Shaping an antibody to fit a phasin

Our target is a phasin from Hyphomicrobiales: MADKTAFEIPEPMRTFADKSVDQAKKAFDDFMTATVKAIDKAETSAKSLQSGTQDLNRQAIGFVEENVAATFEFAQKLVRAKTIEEFGELQKEFLAKQAEAVRGQSQNLTEMMGRVASDAATKAKG

We start from these antibody variable domains, numbered sequentially along each chain: VH: QVQLVQSGAEVKKPGASVKVSCKASGYVSYLAYFHWVRQAPGQGLEWMGWIDYGLGKTNFAQIFQGRVTLTRDTSISTAYMDLNRLKSDDTAVYYCARDSPKYNSRSYLYLAVWGAGTTVTVSS VL: DIQMTQSPSSLSASVGDRVTITCQASQDISDYLNWYQQQPGKAPKLLIYDASKLQTGVPSRFSGSGSGTDFTFTISSLQPEDIGTYYCQQSGDPLTFGGGTKLEIK

Backbone model:
Amino acid sequence: MADKTAFEIPEPMRTFADKSVDQAKKAFDDFMTATVKAIDKAETSAKSLQSGTQDLNRQAIGFVEENVAATFEFAQKLVRAKTIEEFGELQKEFLAKQAEAVRGQSQNLTEMMGRVASDAATKAKG
Amino acid sequence: QVQLVQSGAEVKKPGASVKVSCKASGYVSYLAYFHWVRQAPGQGLEWMGWIDYGLGKTNFAQIFQGRVTLTRDTSISTAYMDLNRLKSDDTAVYYCARDSPKYNSRSYLYLAVWGAGTTVTVSS
Amino acid sequence: DIQMTQSPSSLSASVGDRVTITCQASQDISDYLNWYQQQPGKAPKLLIYDASKLQTGVPSRFSGSGSGTDFTFTISSLQPEDIGTYYCQQSGDPLTFGGGTKLEIK
């Protein structure tokens, strides 16, 4: 028989979970640092119409970054939840937020692809 | 919703230096740029430069070359602007601004989020 | 550097009027032009990006058009809260702003 009070996370376990999330965020920050350096190196080596392609690549990586950051925010909130009702609400909020994020990411990709196509058509005409 | 919180007003003498901070209230993309824009009393907006938040690379308006330094600390989501050899005509409000995540292109930037500004007064 | 020539430098209009502000670039900037509003005592606020795209949360009475070198910003029906100075900005590197248009309500 589980109830609300049985869900509480002991303080030492909460402290350990907080440190674990912090360490994962540091590893992610290091990964993002390496990623932007790799993007910069690739973009510096490329010229011509590739600014539109570079924008698409940056946008795709930005969506991955956005989703990972949201996941860390969710994990931090879960560690600090005190009741099973809070846990359930956080899960529902996260899923709704991510569904909306995916929709927005699809819209942004569509807009960017339209801009790349428009820029290419303008250069072909000019 | 990201907010940019700038450091407080500064009063300086000619020849001194000033360092203005700009702290973001939330996660900042490593693909974002921070811009610095100043506005002298009764005047228009003057772009000073940008810093690439992820790489730390910078670019400056020609008139600020050699006098401005832009830095950032990703561990506390903060960008900094240092302006040295201050003159009386450097009296202005200094804004930080961040680009929009919609089009995170290095080549074409627009300033979607602004700080409230930091007044720097340079007088003898 | 790309120079942005903004006109008029100031303008006075009544509530409900259609307001038009123009901006001319010294060279072709495609549609990479943005419009900002600065109300008295406040930081600038982005209204229009990429010449014609409305920033989230900005009322639909604001619009922008143009490409190349000639750009237009329009307020279809002026409201009291639209008082302030409006700036265009080309988004290349280095960024440059227009000189601003001070809008006053009669």

Every structure and binding outcome here is a computational prediction, not a measurement.

The antibody lies across target helices. Its first two heavy-chain loops cover a greasy patch at target M32, V36 and I61, flanked by acidic D40 and E65. The third reaches target D55, Q59 and M112, while the light chain gathers around target R115. This design is the current lead until a mutant beats it.

Take heavy-chain Y30K, K102H and N104L. Y30 rests on target M32, the backbones of Y30 and K102 hydrogen-bond to target E65 and Q59 respectively, and N104 grazes target R58. How does this mutant fare? Far worse, by prediction, with no reliable pose. Lysine may suit the greasy patch poorly, though any of the three could be responsible.

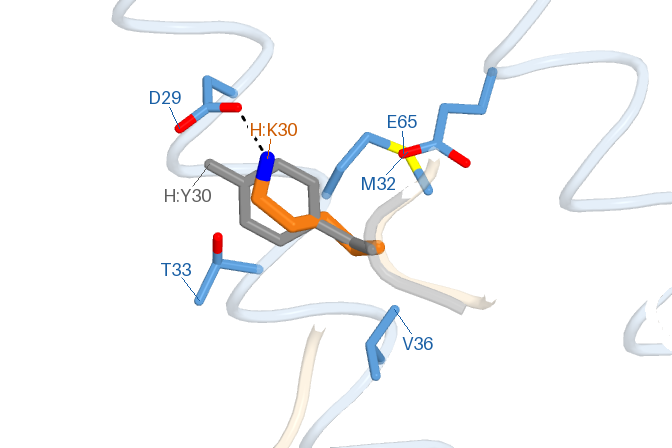
Heavy-chain Y30K near target M32 and E65, with the old side chain gray, the new orange and target residues blue. The close-ups each come from a single predicted structure, whose polar contacts are dashed; the text follows the consensus of the predictions, so the two can differ.

Now try heavy-chain Y30P, L31Y and N104T, where L31 lies against target V36 and I61. Keep or toss? Toss: predicted binding falls sharply, and the pose is uncertain. Proline may distort the loop, or tyrosine may crowd the patch.

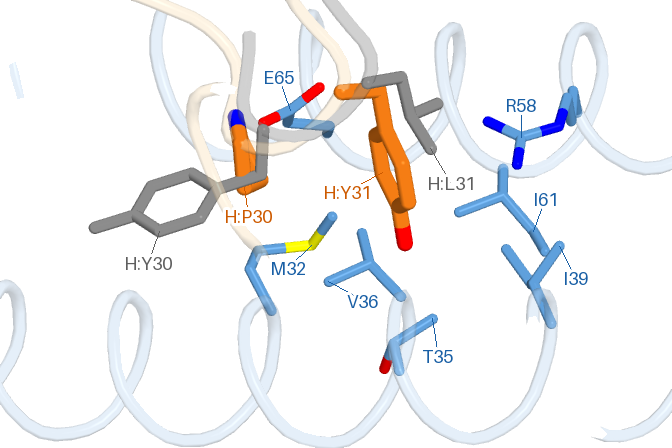
Heavy-chain Y30P and L31Y, overlaid on the earlier pose, near target M32, V36 and I61.

Consider heavy-chain S105K with light-chain Y49F. The serine hydrogen-bonds to target D55, and the tyrosine brushes target E111. Is the effect enhancing, neutral or detrimental? Detrimental in the model, which finds no convincing placement. Lysine could pair with an acid, but may be too long here.

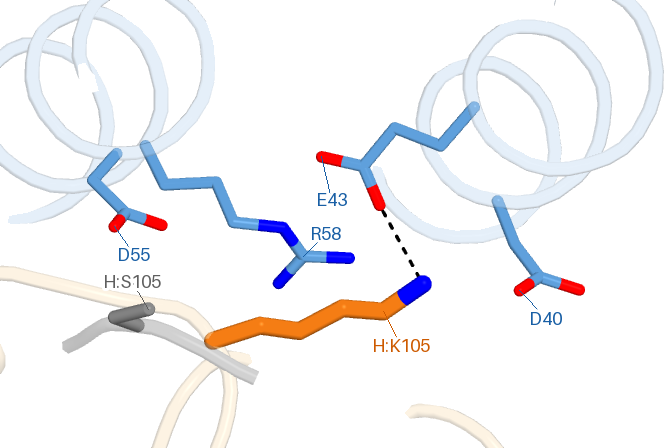
Heavy-chain S105K near target D55 and R58.

Next come heavy-chain G54F, at a glycine skimming target V36, and light-chain D50Y, at an aspartate salt-bridged to target R115. Does this mutant gain binding? No, it is predicted to lose heavily, and has no dependable pose. Perhaps a ring cannot fit where glycine sat.

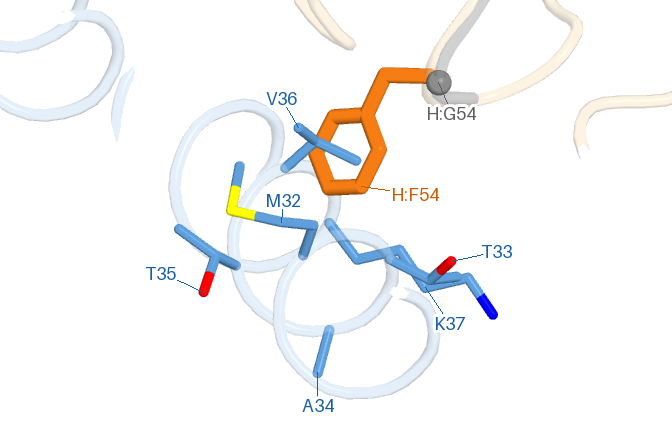
Heavy-chain G54F, overlaid on the earlier pose, near target V36 and K37.

Take heavy-chain Y27R and S105A. Y27 hydrogen-bonds to target E65 and leans on target A69, while S105 bonds to target D55. Does binding improve or worsen? It is expected to worsen greatly, and no trustworthy pose emerges. Alanine cannot make serine's side-chain bond, which may matter, but the pair shares the blame.

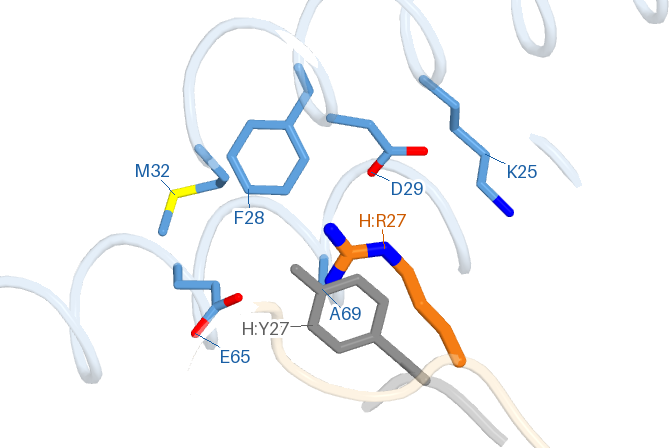
Heavy-chain Y27R, overlaid on the earlier pose, near target D29 and E65.

Now pair heavy-chain N104R, where asparagine only grazes target R58, with light-chain D50W, which removes a salt bridge to target R115. How does the mutant compare? It fares better in the prediction and becomes the current lead. Heavy-chain R104 lies along target R58 and G62, its backbone bonding to target Q59, and light-chain W50 covers target E111 and R115. Heavy-chain L31 slips off target V36, but the added contact from two large side chains plausibly outweighs the losses.

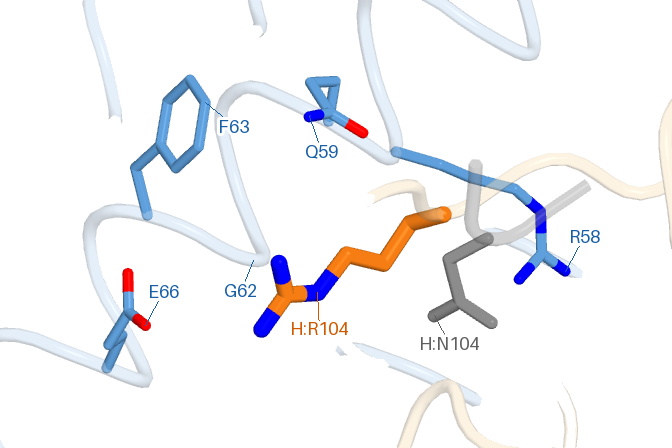
Heavy-chain N104R near target R58, Q59 and G62.

Try heavy-chain Y27N, S29V and Y103F. Y27 and S29 hydrogen-bond to target E65; Y103 bonds to target E111 and rests on target N108 and M112. Keep or toss? Toss, since modelled binding drops steeply and the pose is unresolved. Three bonding hydroxyls vanish together, a likely cost on this acidic surface.

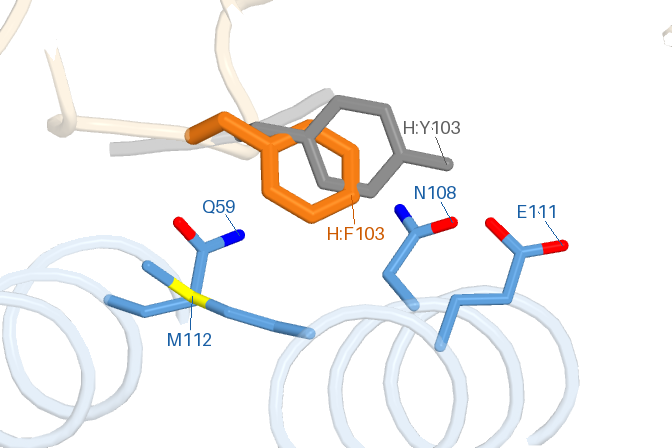
Heavy-chain Y103F near target N108, E111 and M112.

Consider heavy-chain Y27R with V28I. Y27 sits against target E65 and A69, and V28 just reaches E65. Enhancing, neutral or detrimental? Enhancing, by prediction, so this is now the current lead. Heavy-chain R27 forms salt bridges with target D29 and E65, while I28 stays peripheral. Heavy-chain R104 also pairs with target E66, though heavy-chain Y108 loses target M112 and D119. Charge matching probably helps. That casts suspicion on S105A in the earlier Y27R mutant, although the backgrounds differ.

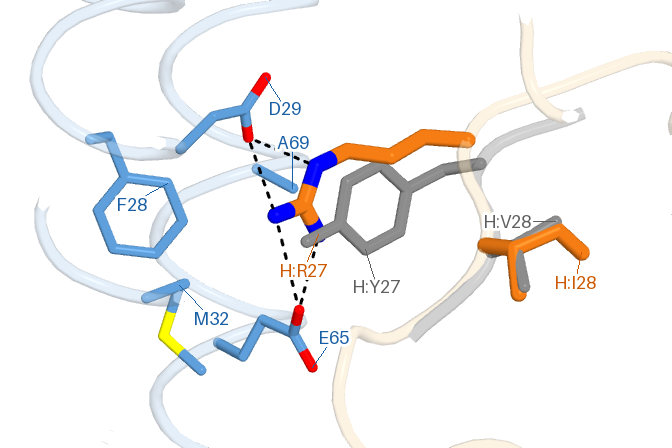
Heavy-chain Y27R and V28I near target D29, E65 and A69.

Next are heavy-chain Y30F and L55I. Y30 now lies on target D29, M32 and T33, and L55 on target V36, K37 and D40. Is this a gain of binding? No, the computed loss is large, with no settled pose. The old contacts do not explain such a response to conservative substitutions.

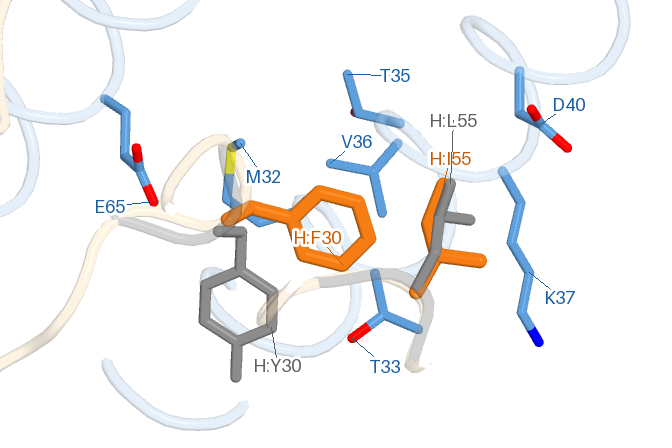
Heavy-chain Y30F and L55I, overlaid on the earlier pose, near target M32, V36 and K37.

Take heavy-chain Y30F and L55I again, adding heavy-chain D52Q at an aspartate with no lasting target contact. Does binding improve or worsen? It is predicted to improve, and we carry all three forward in the current lead. Heavy-chain F30 and I55 keep their predecessors' contacts, and heavy-chain Y108 regains target M112 and D119. Only D52Q separates this mutant from the previous one, so it makes the difference in this setting. Yet heavy-chain Q52 merely brushes target V36; perhaps it steadies the loop or removes an unwelcome negative charge.

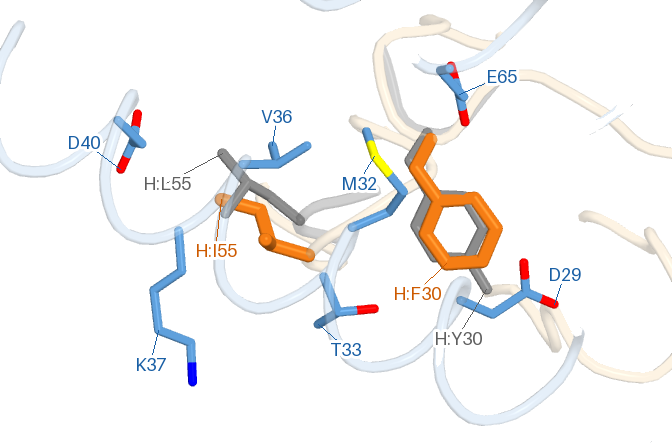
Heavy-chain Y30F and L55I near target M32, T33, V36 and K37.

Now try heavy-chain I28Y, at the fringe of target E65, and heavy-chain Y103R, replacing the ring that meets target N108, E111 and M112. How does this one fare? Far worse, the model says. Heavy-chain Y28 remains peripheral, R103 makes only glancing contacts, and R104 loses target Q59. Arginine apparently cannot fill the ring's seat.

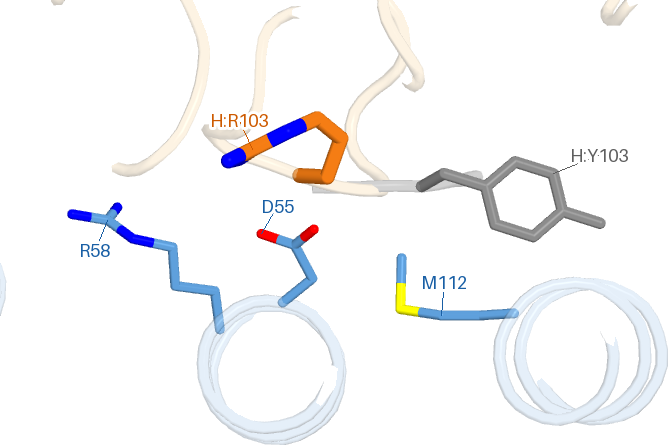
Heavy-chain Y103R near target D55, R58 and M112, with the old binder overlaid on the new pose.

Turn to light-chain S30N and D31N. S30 grazes target D119, and D31 forms a salt bridge with target R115. Keep or toss? Either, as predicted binding is about the same, and the current lead stays. Neither asparagine holds a steady contact, suggesting that this bridge contributes little overall.

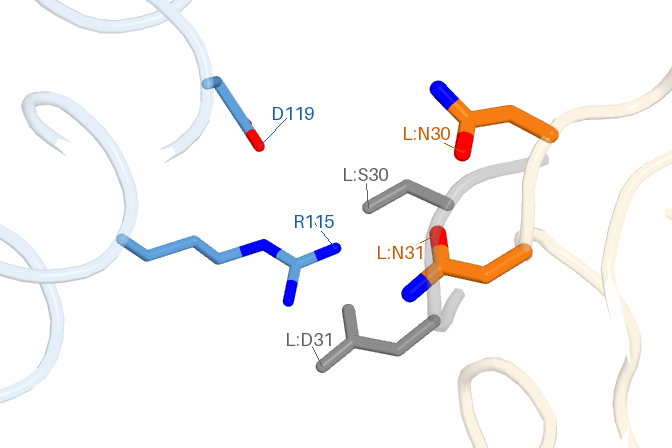
Light-chain S30N and D31N near target R115 and D119.

Consider heavy-chain R27M, K57V and Y103R. R27 pairs with target D29 and E65, K57 with target D40, and Y103 rests on target M112. How would you classify the effect? As strongly detrimental in the prediction, with no credible pose. Losing both charged anchors and the ring probably costs too much.

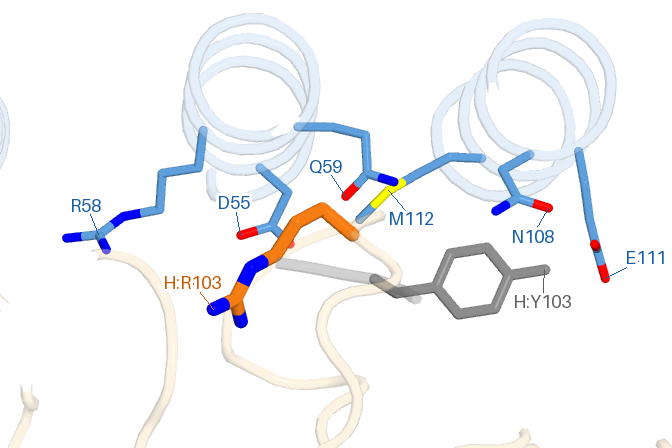
Heavy-chain Y103R, overlaid on the earlier pose, near target E111 and M112.

Take heavy-chain S29N, F30V and S107K. S29 bonds to target E65, F30 covers target D29, M32 and T33, and S107 skims target S51 and D55. Does this mutant gain binding? No, a large loss is predicted, and its placement is uncertain. Valine may be too small to replace the ring, though the other substitutions could contribute.

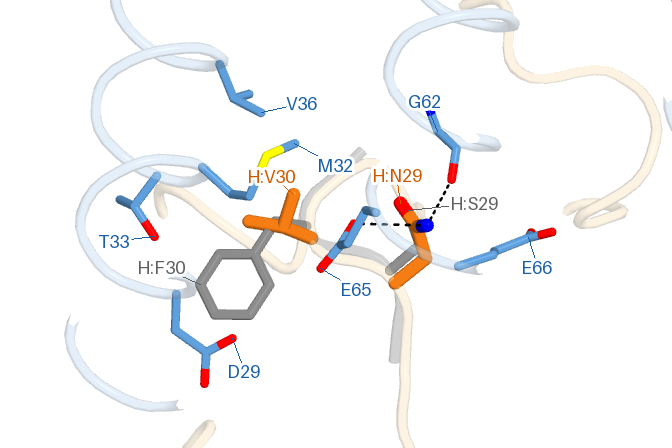
Heavy-chain S29N and F30V near target M32, T33 and E65.

The best design therefore carries heavy-chain Y27R, V28I, Y30F, D52Q, L55I and N104R, plus light-chain D50W. It is predicted to bind far better than the start, with a confidently modelled interface: VH: QVQLVQSGAEVKKPGASVKVSCKASGRISFLAYFHWVRQAPGQGLEWMGWIQYGIGKTNFAQIFQGRVTLTRDTSISTAYMDLNRLKSDDTAVYYCARDSPKYRSRSYLYLAVWGAGTTVTVSS VL: DIQMTQSPSSLSASVGDRVTITCQASQDISDYLNWYQQQPGKAPKLLIYWASKLQTGVPSRFSGSGSGTDFTFTISSLQPEDIGTYYCQQSGDPLTFGGGTKLEIK

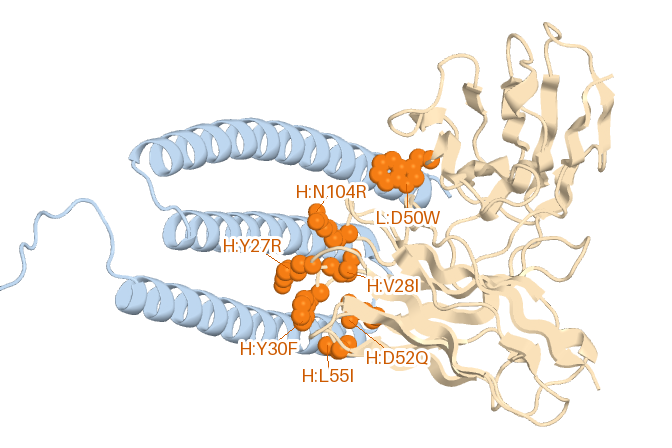
The final complex, with the target pale blue, the binder pale orange and changed side chains as orange spheres.

So what does this target want? The predictions favor positive charges facing its acids: heavy-chain R27 at target D29 and E65, heavy-chain K57 at target D40, and heavy-chain R104 and R106 at target E66 and E43. For the patch around target M32 and V36, they favor a ring at heavy-chain position 30 and aliphatic side chains at 31 and 55, with Q52 accompanying F30 and I55. Heavy-chain Y103 and Y108 suit target M112, light-chain W50 suits target R115, and small heavy-chain serines at 29 and 105 bond to target E65 and D55.

The predictions discourage losing the ring at heavy-chain 30 or 103, adding bulk at heavy-chain 54, and stripping away the partners of the target's acids. Since these substitutions were tested in groups, most single-position preferences remain inferences.